Side-chain changes in a nanobody against a LuxR-type domain

The target is an HTH luxR-type domain-containing protein from Sphingomonas: MLNATERVIAGRRATPTVHTPAPTSELLSLREREIAQLVTCGLSNKEIAQTLRISHWTVSTHLRRVFAKLDINRRVELCRLVTNENAPRLPG

The starting binder is a nanobody, numbered sequentially along its chain: QVQLQESGGGLVQAGGSLRLSCAASGIDISGSFMAWYRQTPGKQRERIAIITSGGNANYVDSVKGRFTISRDDAKNTMYLQMNSLIPEDTAVYYCNLDSFRGRPIAFFWGRGTQVTVSS

Predicted complex (target, then binder):
Amino acid sequence: MLNATERVIAGRRATPTVHTPAPTSELLSLREREIAQLVTCGLSNKEIAQTLRISHWTVSTHLRRVFAKLDINRRVELCRLVTNENAPRLPG
Amino acid sequence: QVQLQESGGGLVQAGGSLRLSCAASGIDISGSFMAWYRQTPGKQRERIAIITSGGNANYVDSVKGRFTISRDDAKNTMYLQMNSLIPEDTAVYYCNLDSFRGRPIAFFWGRGTQVTVSS
Repeated sequence: MLNATERVIAGRRATPTVHTPAPTSELLSLREREIAQLVTCGLSNKEIAQTLRISHWTVSTHLRRVFAKLDINRRVELCRLVTNENAPRLPG
Repeated sequence: QVQLQESGGGLVQAGGSLRLSCAASGIDISGSFMAWYRQTPGKQRERIAIITSGGNANYVDSVKGRFTISRDDAKNTMYLQMNSLIPEDTAVYYCNLDSFRGRPIAFFWGRGTQVTVSS
């Protein structure tokens, strides 16, 4: 008999236990999300550093982690994760 | 269900001022980043100002020192104070809300308000 962990060593990947599919932004820390949001709004690393009042190096470090966590390589790939919501279907 | 409604646009003489407002409904703006974009015919929409959930702001060089973005989370409204307007500021101005909730990153857009600066 096994103690509910019959596949103790998957080895292939972590086994996230998510009842609903997690949006990709939930993989990111608070600071990483802030930086990712500013990238999707078109800010450069310099502008992000100025806006958040942190160093250029800190921005670059967080952004590298964002790319790794989202399995992307470029800023434009990050922007493709945005959905644009405009009004609408039917009036009110 | 989420709606952003810009107001305060219009015709103004060069050197004048306008204050734009963006009222949000269907979403609480606290915790979200918000921005003003503008677009002239035939050009790409450009972000001119952004304000973080914590109130930090950033501006593109062409408006820095003349425009001020602000937010009033209790009124669920963002503002753009536009001073020392020049004809090059003529554009449709759009409100943008970048949801911070950790669902798919959702940008919400307003319908835009026309600002026309005459010489």

All structures and binding outcomes here are computed predictions, not measurements.

The starting binder is the initial reference, the best design so far, on which each change is made. G102N replaces a CDR3 glycine that only grazes target Pro23. The change probably leaves the binder holding the target far less tightly, and no reliable complex is predicted. The loop may need a backbone shape that glycine adopts more easily.

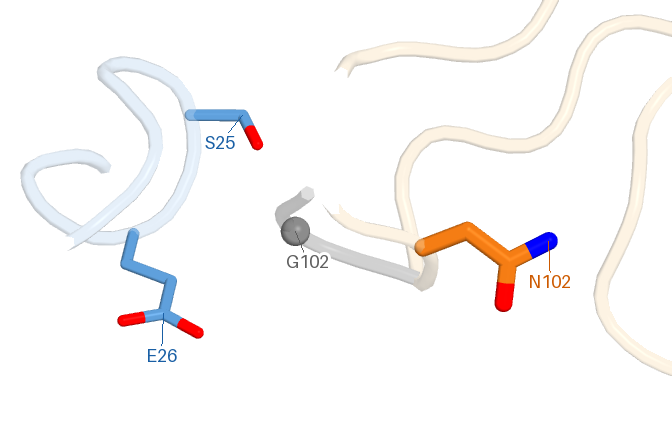
G102N overlaid on the reference pose near target Ser25 and Glu26, with the old side chain gray, the new one orange and target residues blue. Each close-up shows one of several predicted models, with close polar atoms joined by dashes; the text counts only contacts that most of the models share.

F107R changes a CDR3 phenylalanine that lies against target Thr40, Cys41, Val82 and Asn84 and pairs its backbone with Thr83 and Glu85. When it is introduced, predicted binding improves, and this design becomes the reference. Arg107 keeps the pairing and the contacts with Val82 and Asn84, and hydrogen-bonds to the target's Thr40 backbone. Its long stem likely supplies packing while its tip satisfies a carbonyl.

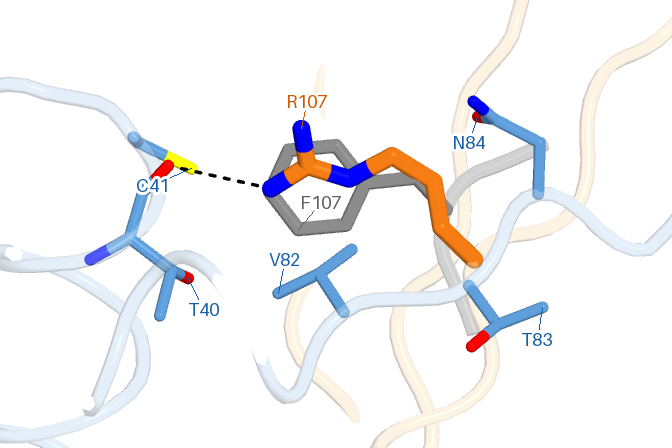
F107R beside target Thr40, Cys41 and Val82 to Asn84.

I105L alters a CDR3 isoleucine that rests on target Leu81 and Val82 and forms backbone hydrogen bonds with Leu81 and Thr83. This change in the binder weakens predicted binding. Leu105 touches target Thr40 and Val82 and keeps the Thr83 bond, but loses Leu81. Isoleucine, branched next to the backbone, may better support the extended shape that strand pairing requires.

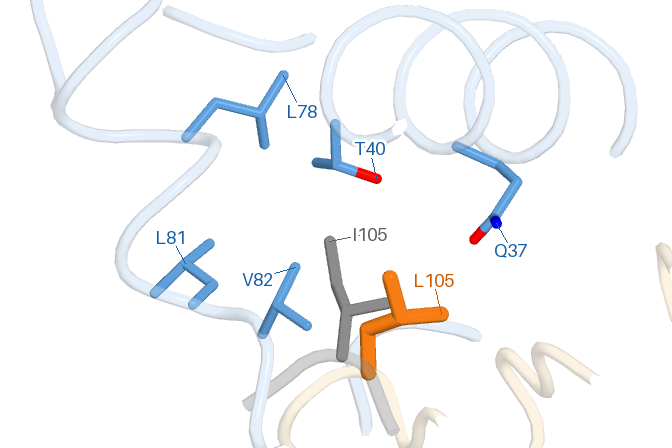
I105L among target Thr40, Leu81 and Val82.

R107L removes the arginine that bonds to the target's Thr40 backbone and lies along Val82 and Asn84. The variant is predicted to bind far worse, with no dependable placement on the target. Leucine has neither arginine's hydrogen-bonding tip nor phenylalanine's broad, flat face, so greasiness alone appears insufficient here.

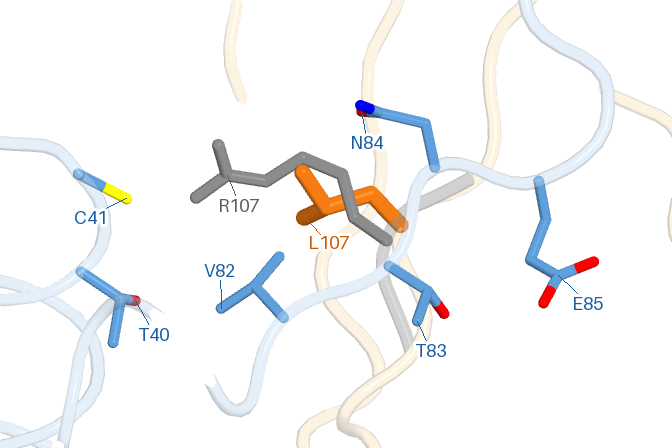
R107L near target Thr40, Cys41 and Val82 to Glu85.

R107E puts an acid in place of the same arginine, again giving up the donor to target Thr40. Set against the reference, the variant is expected to bind much more weakly, and it too finds no trustworthy arrangement. A carboxylate cannot donate to a backbone carbonyl and would probably be costly to bury beside it.

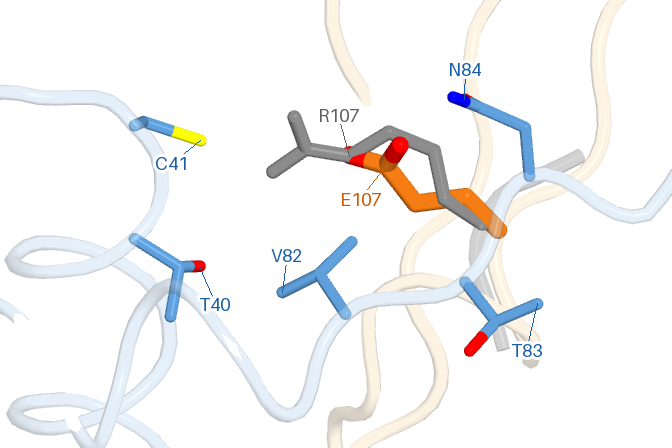
R107E overlaid on the reference pose near target Thr40, Cys41 and Val82 to Asn84.

I105R brings a long, charged side chain to the position that contacts target Leu81 and Val82 and pairs with the target's strand. With it present, the binder's predicted hold loosens. The binder shifts, and Arg105 touches target Val82 and hydrogen-bonds to Thr40 and Asn86. These bonds apparently fail to repay the lost backbone pairing with Leu81 and Thr83.

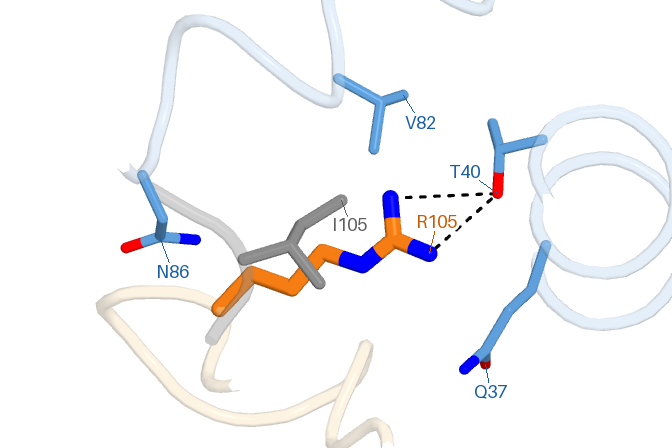
I105R near target Gln37, Thr40, Val82 and Asn86, with the reference overlaid on the variant's pose.

I105E sets a negative charge where isoleucine covers target Leu81 and Val82. It probably leaves the binder attached less tightly. The binder again moves, and Glu105 merely brushes target Asn86. Every replacement tried here loses the bond to Leu81, suggesting that isoleucine's shape helps keep the strands aligned.

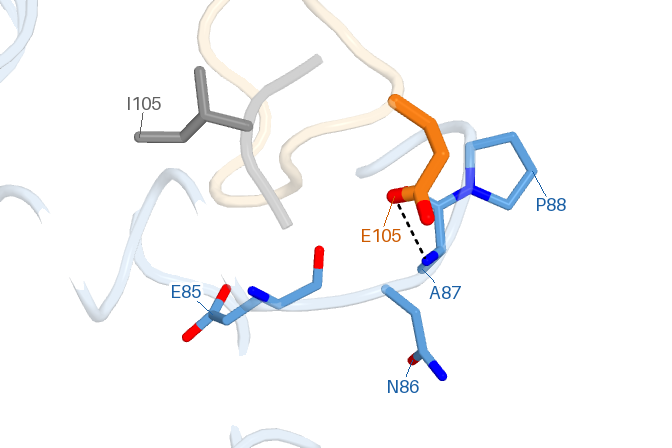
I105E near target Glu85 to Pro88, with the reference overlaid on the variant's pose.

F108V shrinks a CDR3 residue that leans on target Glu85. When it enters the reference, predicted binding holds steady, and the change is not kept. Val108 still reaches Glu85, so the outer part of the ring seems to add little.

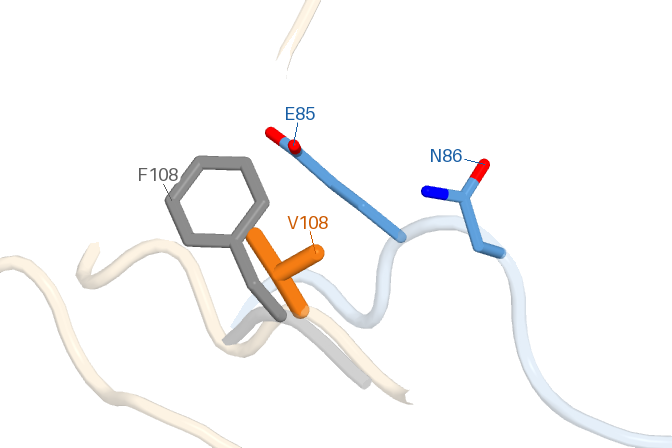
F108V beside target Glu85 and Asn86.

G54S and A106S come together, at a CDR2 glycine that skims target Glu34 and a CDR3 alanine that touches target Glu85. The pair strengthens predicted binding and gives the new reference. Ser54 hydrogen-bonds to Glu34 through both side chain and backbone, neighboring binder Ser53 joins in, and Ser106 bonds to Glu85. Small hydroxyl donors suit carboxylates, though neither change can be credited alone.

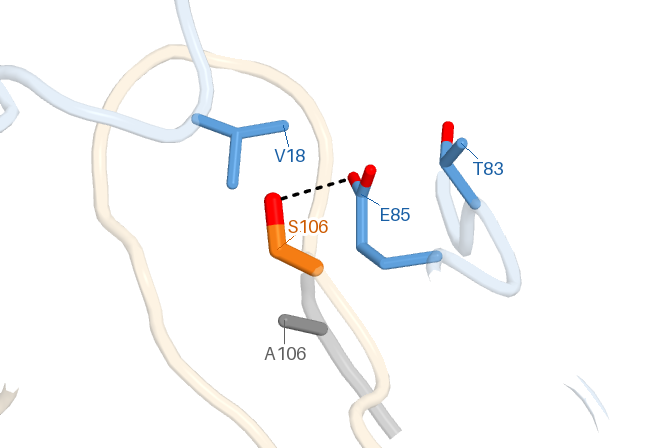
A106S with target Val18, Thr83 and Glu85.

A57P alters a CDR2 alanine in marginal contact with target Thr51. The variant is predicted to bind about as well, and the reference stays. Pro57 is equally peripheral, and the backbone seems to accept its ring.

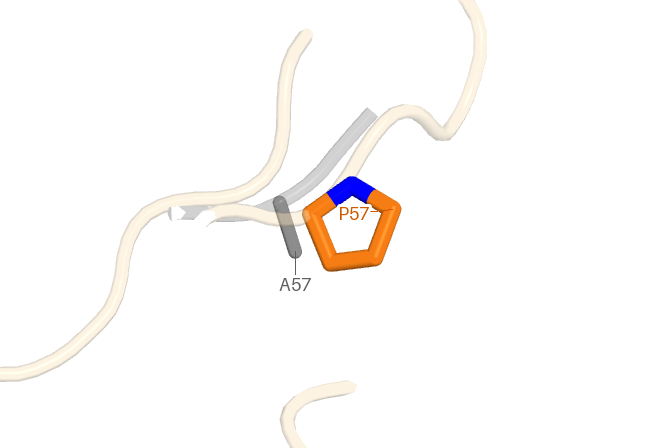
A57P, with no target residue close enough to draw.

G31S in CDR1 and R101K in CDR3 change residues with no lasting target contact. Variant and reference are expected to bind alike, so neither change is retained. Ser31 stays clear of the target and Lys101 only grazes target Pro23 and Ser25, which probably leaves both with little to contribute.

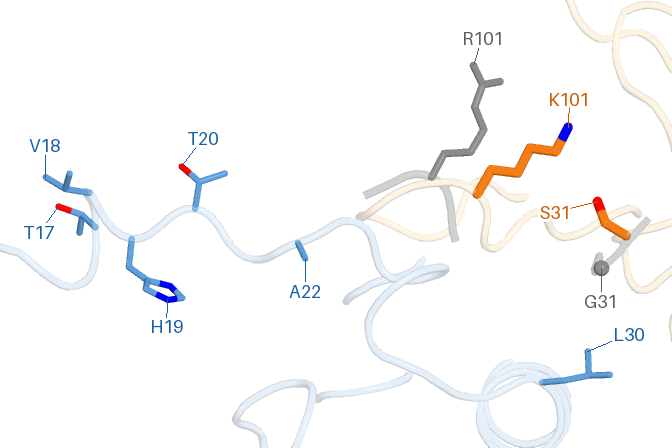
R101K and G31S with target Thr17 to Thr20, Ala22 and Leu30.

P104L replaces a CDR3 proline that lightly touches target Leu81 and Thr83. With this change, the binder's predicted hold tightens, and the design becomes the reference. Leu104 settles against Leu81. That contact may help, but so may releasing proline's backbone constraint just before the paired strand.

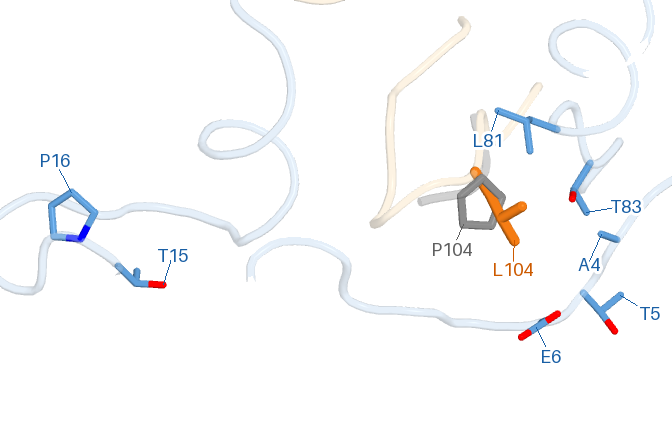
P104L near target Leu81 and Thr83.

F33L trims a CDR1 ring that sits against target Gln37, Leu38 and Cys41. It probably leaves the binder gripping more tightly, and it is carried forward. Leu33 keeps the same partners, while binder Ile50 gains target Cys41 in place of Leu43, Ile105 gains target Thr40, and Gly102 bonds to target Thr24. A smaller side chain may let the binder seat better on this helix.

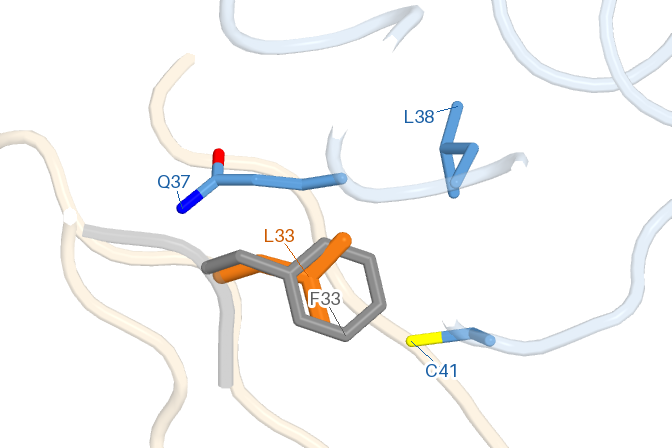
F33L against target Gln37, Leu38 and Cys41.

L104F enlarges the leucine resting on target Leu81. When it is added, predicted binding holds steady, and leucine remains. Phe104 also meets Leu81, so the extra bulk appears to find nothing more to grip.

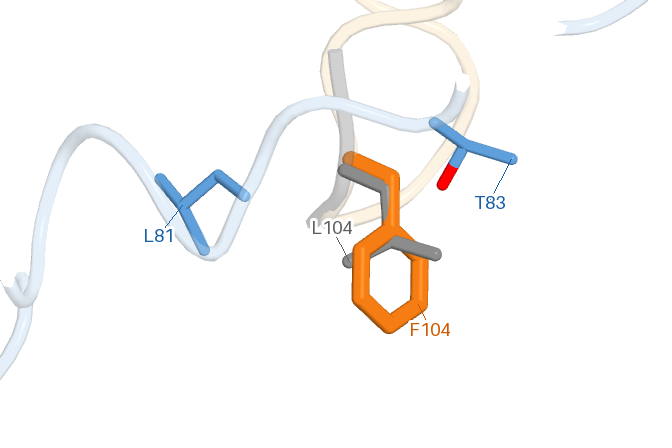
L104F beside target Leu81 and Thr83.

D98I changes a CDR3 aspartate whose backbone hydrogen-bonds to target Gln37. It leaves predicted binding much as it is and is not adopted. Ile98 preserves the bond and adds contact with Gln37. A bond made by the main chain is probably indifferent to this swap.

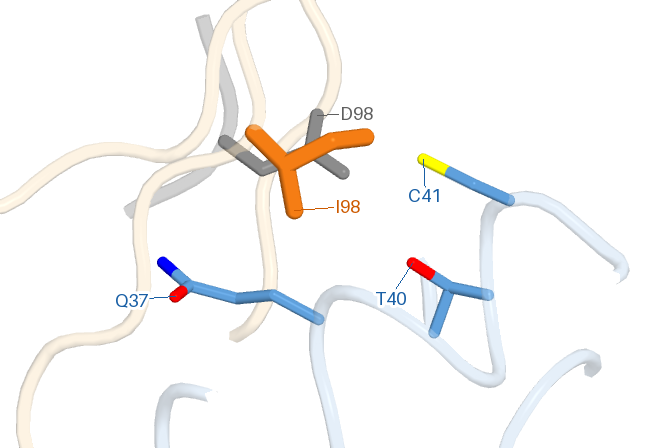
D98I near target Gln37, Thr40 and Cys41.

L33S removes the leucine touching target Gln37, Leu38 and Cys41, while N56Y enlarges a CDR2 residue lying on target Thr51 and Leu52. The variant is predicted to bind about as well, and the reference stands. Ser33 trades Leu38 and Cys41 for hydrogen bonds to Gln37, and Tyr56 keeps the asparagine's partners. Polar contacts may offset lost packing, or one change may mask the other.

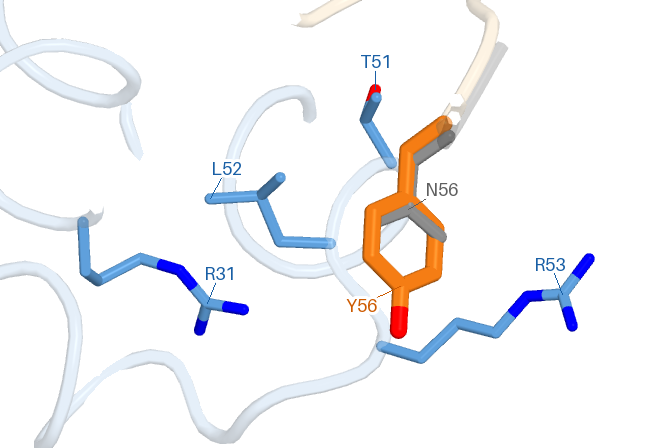
N56Y with target Arg31 and Thr51 to Arg53.

L104D makes the residue against target Leu81 short and acidic. Compared with the reference, the variant is expected to bind equally well, and it is not kept. Asp104 only skims target Thr24, Leu81 and Thr83. Since leucine, phenylalanine and aspartate all serve, the earlier gain probably owes more to removing proline than to covering Leu81.

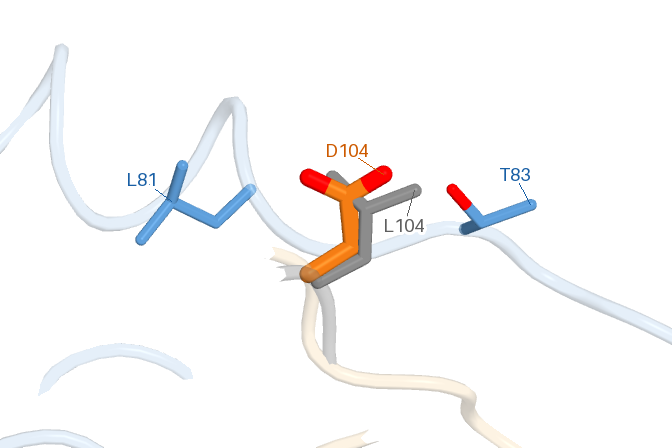
L104D beside target Leu81 and Thr83.

F100Y adds a hydroxyl to a CDR3 ring among target Thr24, Leu28, Arg33 and Gln37, and F108I replaces the ring on target Glu85. With both present, the predicted hold is unchanged, as is the reference. Tyr100 exchanges Leu28 for Ser25 and bonds to the target's Arg33 backbone, while Ile108 scarcely reaches Glu85 and Asn86. Small gains and losses may cancel.

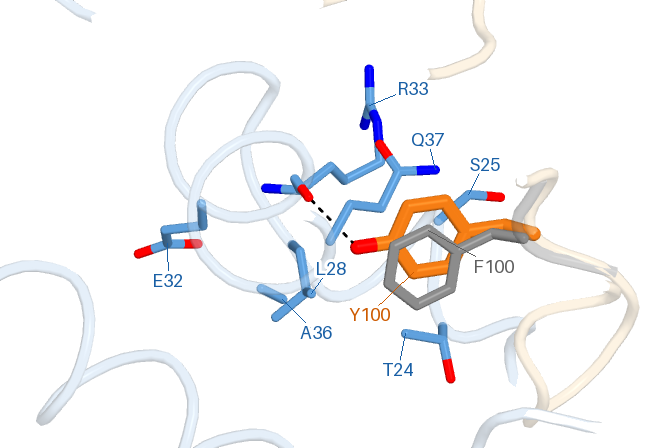
F100Y among target Thr24, Ser25, Leu28, Arg33 and Gln37.

S53N changes a CDR2 serine bonded to target Glu34, and R107H replaces the arginine bonded to the target's Thr40 backbone. Together they probably leave the binder holding less tightly, and they are not kept. Asn53 loses the Glu34 bond, and binder Ser106 loses its bond to Glu85. His107 retains the strand pairing and a bond to Thr40, though no longer to its backbone. Either change could be responsible.

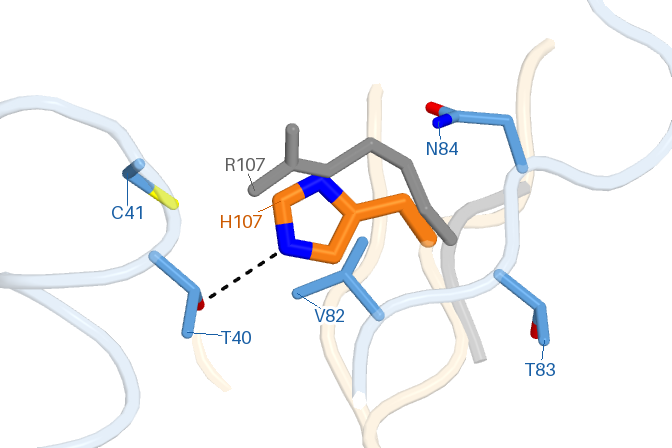
R107H beside target Thr40, Cys41 and Val82 to Asn84.

The best design carries F33L, G54S, P104L, A106S and F107R, and is predicted to bind far better than the starting nanobody: QVQLQESGGGLVQAGGSLRLSCAASGIDISGSLMAWYRQTPGKQRERIAIITSSGNANYVDSVKGRFTISRDDAKNTMYLQMNSLIPEDTAVYYCNLDSFRGRLISRFWGRGTQVTVSS

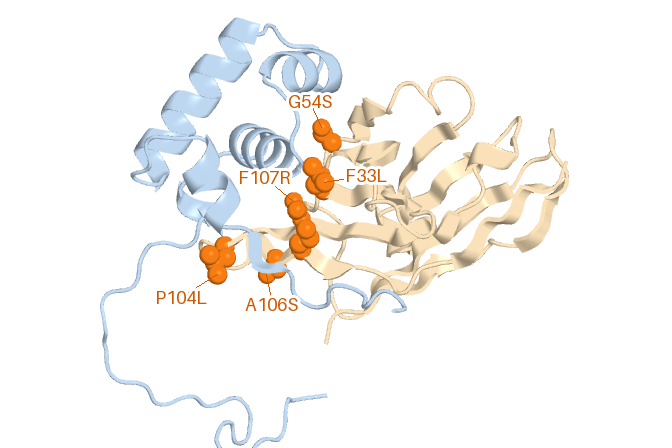
The final complex, with the target pale blue, the binder pale orange and side chains that differ from the start as orange spheres.

The predictions favor a binder whose CDR3 pairs with the target from Leu81 to Glu85. Binder position 105 does best with isoleucine over target Val82, and position 107 with arginine reaching the Thr40 backbone, although phenylalanine is workable. Glycine is preferred at 102, and a residue other than proline at 104. On the target's helix, leucine at binder position 33 suits Gln37, Leu38 and Cys41 better than phenylalanine does. Serines at 53, 54 and 106 are favored as a group, facing the target's Glu34 and Glu85.

Binder positions 31, 57, 98, 101 and 108 appear tolerant of the changes tried. The predictions argue against leucine or charged residues at 105, and most strongly against asparagine at 102 and leucine or glutamate at 107.